The target is a D-alanyl-D-alanine dipeptidase from Verrucomicrobiaceae, possibly a single domain of it: MMCLMLLVALPLPPRLAADDSKPAPPPSPTSFKPGHEFVEVSSMIPSIVISLPYATDQNFFKKRFYASNTCLLRRSVVDRLAAVQKELAAQGLGLKIWDGYRPRSVQYEFWKTLPDPNYVADPVKGSRHNRGAAVDLTLIDLMSGEELPMPTGYDDFTPKAAADFKLVSPEVLKNRTLLQEVMVKHGFVIFPSEWWHFDAKGWEEFPLENFSPEEYVKSQNGSQKSQAKTQEYKALNSPKN

The starting design is a minibinder of 68 residues: MSLAIRLELLERMFAQMRGSLSPETRRAMRELLRRLRDAVERDDRAAFREANSRFSAIFRASGGRPIH

The site on the target is built mostly from loops. F60, F61, F110, Y119 and F157 provide aromatic surface, the stretch from K112 to N118 offers hydrogen-bonding groups alongside the nonpolar L114 and P115, and a further segment runs from D155 to K160. The binder meets this site with its first helix, its third helix and its C-terminal tail. Every structure and effect described here is computed, with no laboratory measurement behind it. Each variant is made from the best design so far, called the template, and is compared with it.

With R6L/R12W, predicted affinity falls. In the binder's first helix, R6 hydrogen-bonds to the backbone of target K112 and T113, and R12 to that of target F60. Both replacements lose these bonds: the leucine retains only a contact with target L114, and the tryptophan merely grazes target D155. The lost bonds are a plausible cause, though the cost cannot be divided between the substitutions.

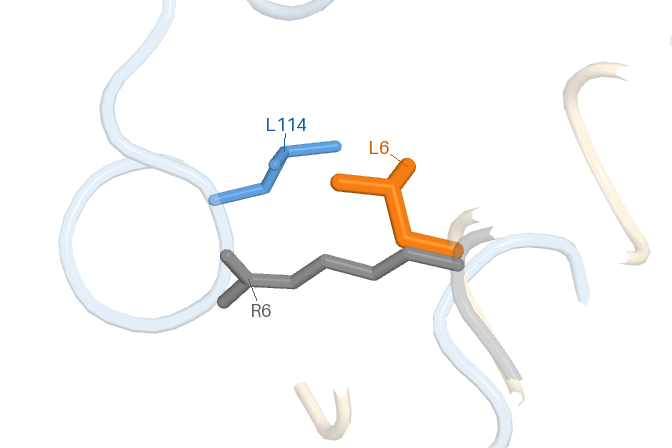
R6L near target L114, with the old binder laid onto the new pose; the old side chain is gray, the new one orange and the target's residues blue. Each close-up shows one of several predicted models, with close polar atoms joined by dashes; the text follows the consensus of the predictions, so the two can differ.

I67L, in the tail, is predicted to be tolerated, with essentially no change. The side chain trades target F60 and F110 for D155 and F157 while staying against F61. Its backbone remains paired with target Y119 and A121, which may be why either isomer serves. The template keeps its isoleucine.

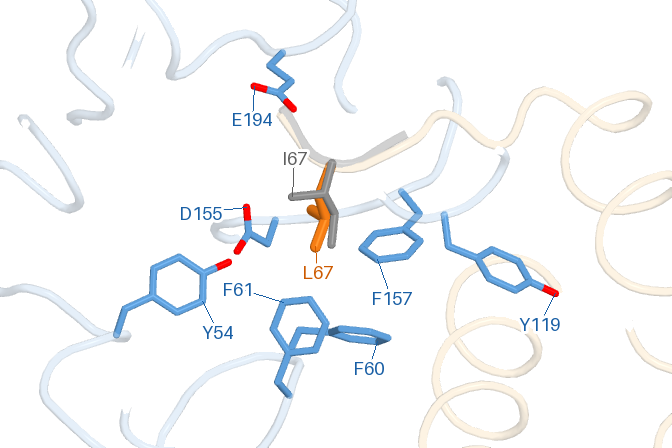
I67L among target F60, F61, Y119, D155 and F157.

Q16L/F55V is computed to be strongly unfavorable. In the template, Q16 of the first helix rests against target F157, while F55 of the third only brushes target Y119. The variant cannot be placed reliably on the target, so its contacts offer no explanation, and either substitution could be responsible.

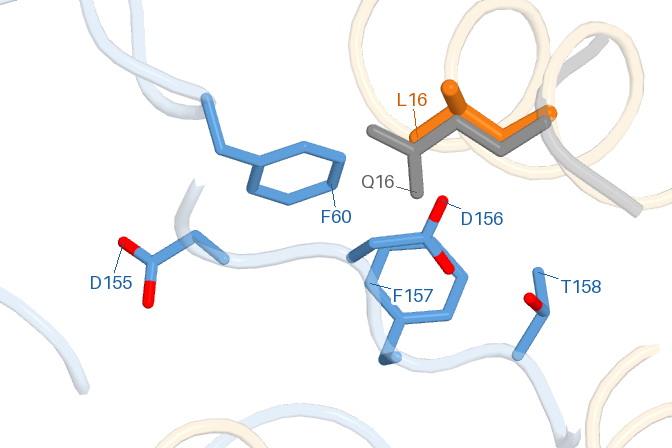
Q16L with target F60 and the segment from D155 to T158.

Predicted affinity falls sharply with Q16Y/H68F. Binder H68 ends the tail, lying against target A121, F191 and E194 and hydrogen-bonding through its backbone to R102, S127 and E194. Phenylalanine could in principle make the same backbone bonds, but the variant has no dependable bound arrangement to show which substitution does the harm.

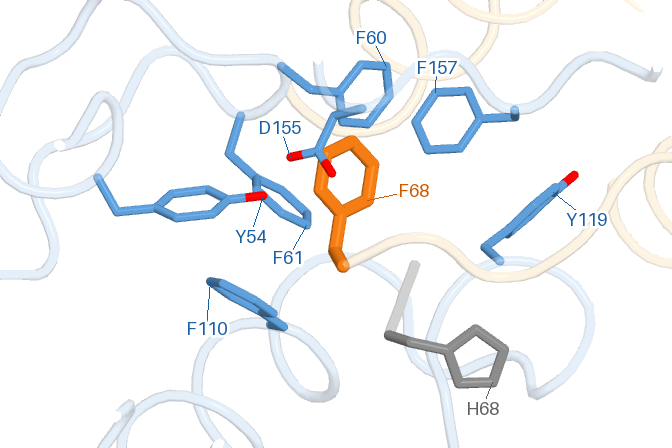
H68F, with the variant laid onto the earlier design's pose and target Y54, F60, F61, F110, Y119 and F157 drawn.

The variant L9F/F59L is predicted to be severely damaging. Binder L9 normally nestles against target F60, F61 and L114, and binder F59 covers target N118, Y119 and F157. Enlarging the first might cause crowding, and shrinking the second might leave a gap, but the modelled complex is too uncertain to confirm either.

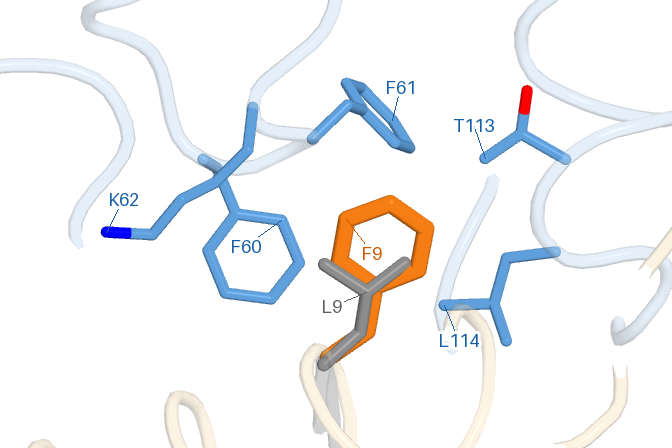
L9F beside target F60, F61, K62, T113 and L114.

G63H/I67V, both in the tail, is computed to be highly unfavorable. The histidine meets target P159, which glycine only skimmed, and the valine keeps the backbone pairing while exchanging target F60 for F157. Elsewhere, binder R6 loses its bonds to target K112 and T113, and binder H68 its bond to target E194. The binder may sit differently, whether because it lacks a flexible glycine or because valine is shorter.

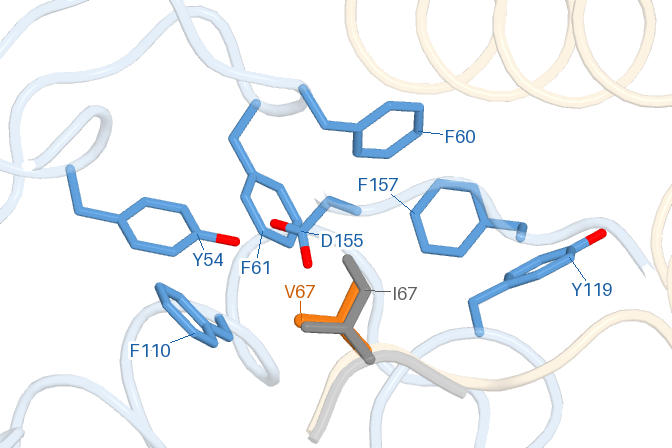
I67V among target F60, F61, F110, Y119 and F157.

With R6Q alone, predicted affinity falls. Glutamine still touches target L114 but gives up P115 and the backbone bonds to K112 and T113. The binder's third helix also loses some of its hold on target N118. Since glutamine and leucine both miss the backbone bonds, arginine's reach and its guanidinium donors appear to matter more than polarity as such.

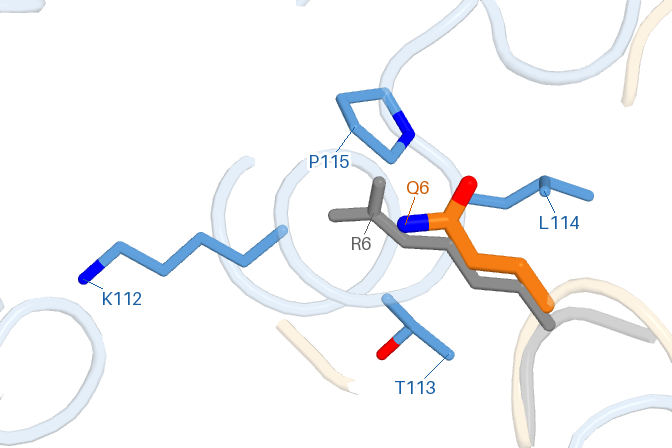
R6Q alongside target K112, T113, L114 and P115.

R6H/I67Y is predicted to be very damaging, and no trustworthy bound structure emerges. Histidine is probably too short to replace the arginine's bonds to the target backbone, and tyrosine may be too bulky for the space between target F60, F61 and F110. Neither idea can be checked here. The starting design remains the template.

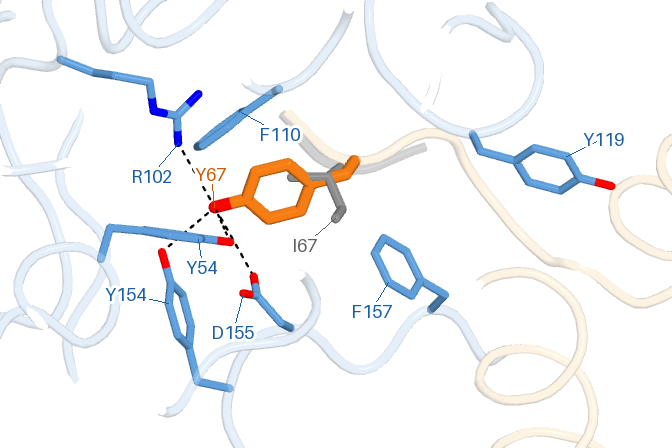
I67Y with target Y54, R102, F110, Y119 and F157.

With F59W, in the third helix, predicted affinity rises. Tryptophan preserves the aromatic packing against target Y119 and F157 and adds a hydrogen bond to the backbone of N118, using a ring NH that phenylalanine lacks. Binder Q16 meanwhile shifts from target F157 to D156 and bonds to the backbone of D155. These gains apparently outweigh the loss of contacts between binder M13 and target F157, and of the bond from binder H68 to target E194. F59W enters the template.

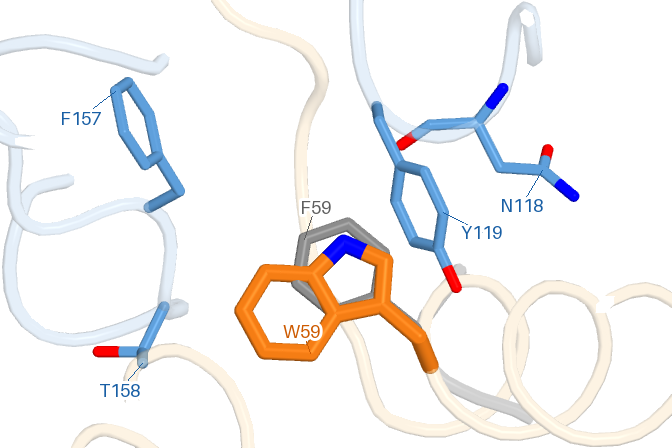
F59W against target N118, Y119, F157 and T158.

M13L/S20L, in the first helix, is computed to be favorable. Binder L13 touches target F60 and Y119, as methionine did. Where serine had no lasting contact, L20 reaches target P159 and K160, and binder M17 now meets P159 as well. A proline ring and the hydrocarbon stem of a lysine suit a leucine, so the extended nonpolar contact is a likely contributor, although the pair does not isolate it. Both substitutions are carried forward.

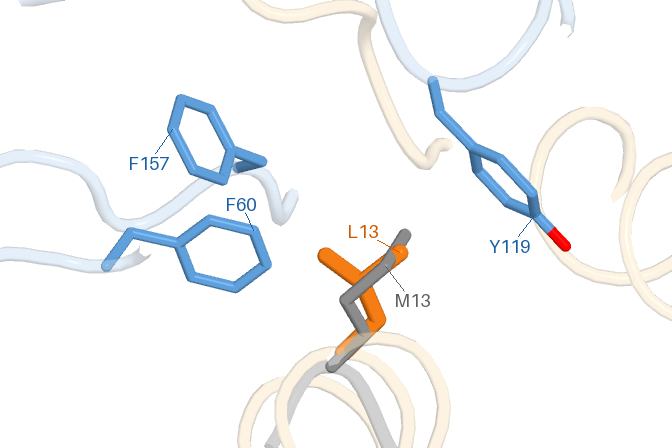
M13L facing target F60, Y119 and F157.

Predicted affinity rises with L10I/I67L. In the first helix, I10 keeps the contact with target Y119 and adds L114. In the tail, L67 lets go of target F60 and V120 but retains F61, F110, F157 and the backbone pairing. The earlier neutrality of I67L hints that the new contact at position 10 helps, but that result came from a different template, so the credit stays with the pair. The template takes both.

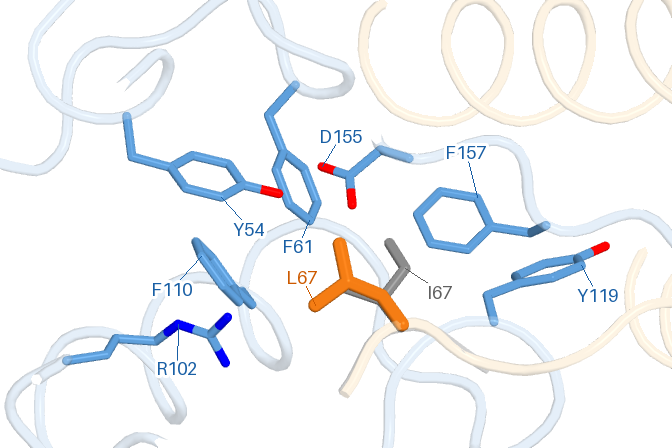
I67L among target Y54, F61, F110, Y119 and F157.

S56D, in the third helix, is predicted to be severely damaging. The serine hydrogen-bonds to target D116 and N118. Aspartate keeps a bond to N118 and touches the target's own L6, but loses D116 and Y119, while binder R6 comes away from the backbone of target K112 and T113. A carboxylate cannot donate a hydrogen bond as a hydroxyl does, and it probably repels target D116 too.

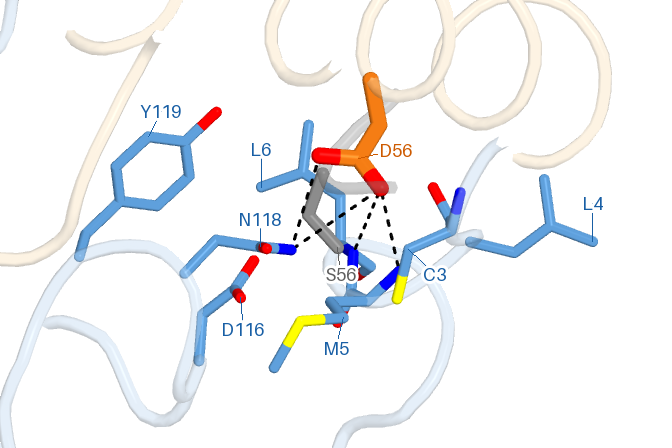
S56D with target D116, N118, Y119 and the segment from C3 to L6.

For M17R/S56A, predicted affinity falls steeply. Binder R17 lies against target T158 and P159, as methionine did. Binder A56 still touches target N118 and Y119, but its hydrogen bonds to D116 and N118 are gone. Together with S56D, this suggests that the serine hydroxyl is important, although the new charge at position 17 may share the blame.

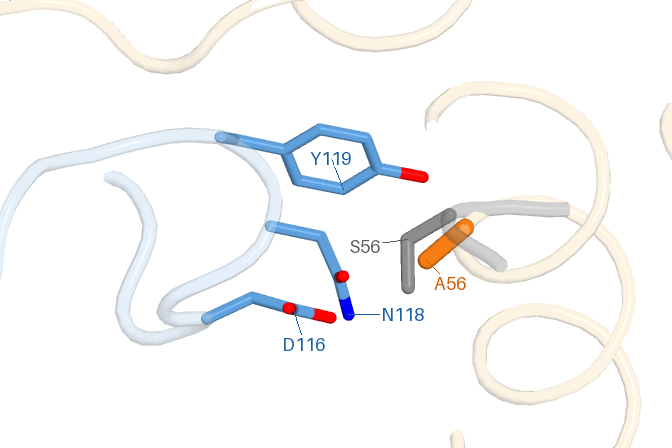
S56A next to target D116, N118 and Y119.

L13M/R65Q is computed to be unfavorable. In the current template L13 reaches target F157 as well as F60 and Y119, and the return to methionine forfeits F157. Binder W59 also loses its packing against target N118. In the tail, Q65 preserves arginine's backbone bond to target F157 and its contact with S193. Looser packing may account for the result, but an effect of the lost charge cannot be excluded.

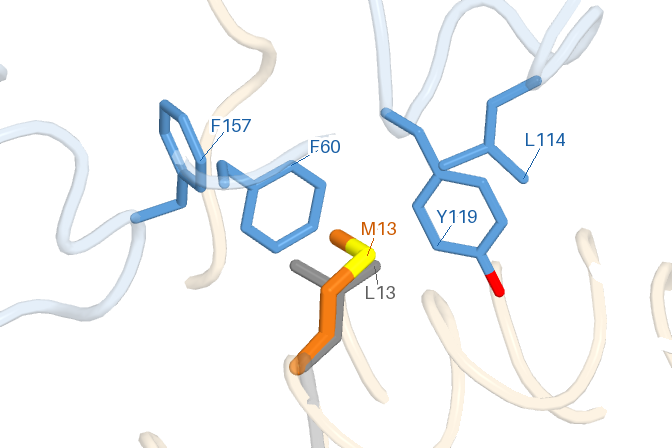
L13M facing target F60, L114, Y119 and F157.

M17F/L20F is predicted to be strongly damaging. Both rings retain their predecessors' partners along target T158 to K160, and binder F20 even adds T158. The only loss is between binder Q16 and target D156, so the contacts do not explain an effect this large. Two rigid rings about a helical turn apart may simply fit poorly. The template is unchanged.

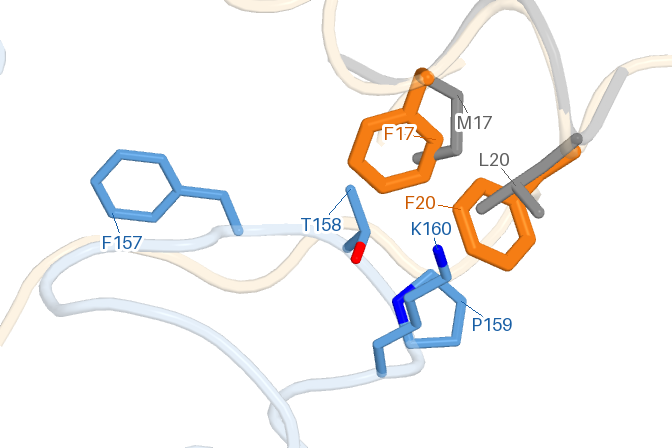
L20F and M17F near target F157, T158, P159 and K160, with the old binder laid onto the new pose.

The best design overall carries L10I/M13L/S20L/F59W/I67L and is predicted, with a confidently modelled interface, to bind far better than the start: MSLAIRLELIERLFAQMRGLLSPETRRAMRELLRRLRDAVERDDRAAFREANSRFSAIWRASGGRPLH

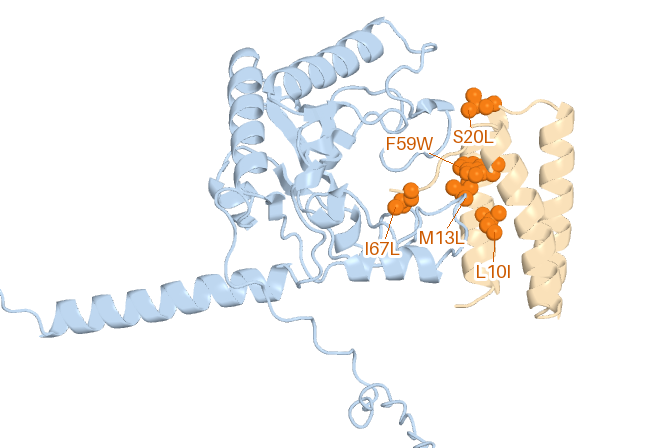
The whole final complex, with the target in pale blue, the binder in pale orange and the side chains that differ from the start as orange spheres.

The predictions favor a binder that covers this target's aromatic surface with medium-sized aliphatic side chains and secures them with hydrogen bonds, many to the target's backbone. On the first helix, L9, I10 and L13 together cover target F60, F61, L114, Y119 and F157, while M17 and L20 extend the contact to target T158 through K160. Long polar side chains complete that face: R6 bonds to the backbone of target K112 and T113, R12 to that of F60, and Q16 to that of D155 and F157.

On the third helix, the predictions favor a small hydroxyl at position 56 for target D116 and N118, supported by binder N52 and R60, and an aromatic hydrogen-bond donor, tryptophan, at 59. The tail attaches through the backbones of R65, L67 and H68, with leucine or isoleucine acceptable at 67. The clearest things to avoid are shortening R6 and placing a negative charge at 56. On the weaker evidence of paired substitutions, the predictions also disfavor new aromatic bulk at binder positions 9, 12, 16, 17, 20, 67 and 68, smaller side chains at 55, 56, 59 and 67, and histidine in place of G63.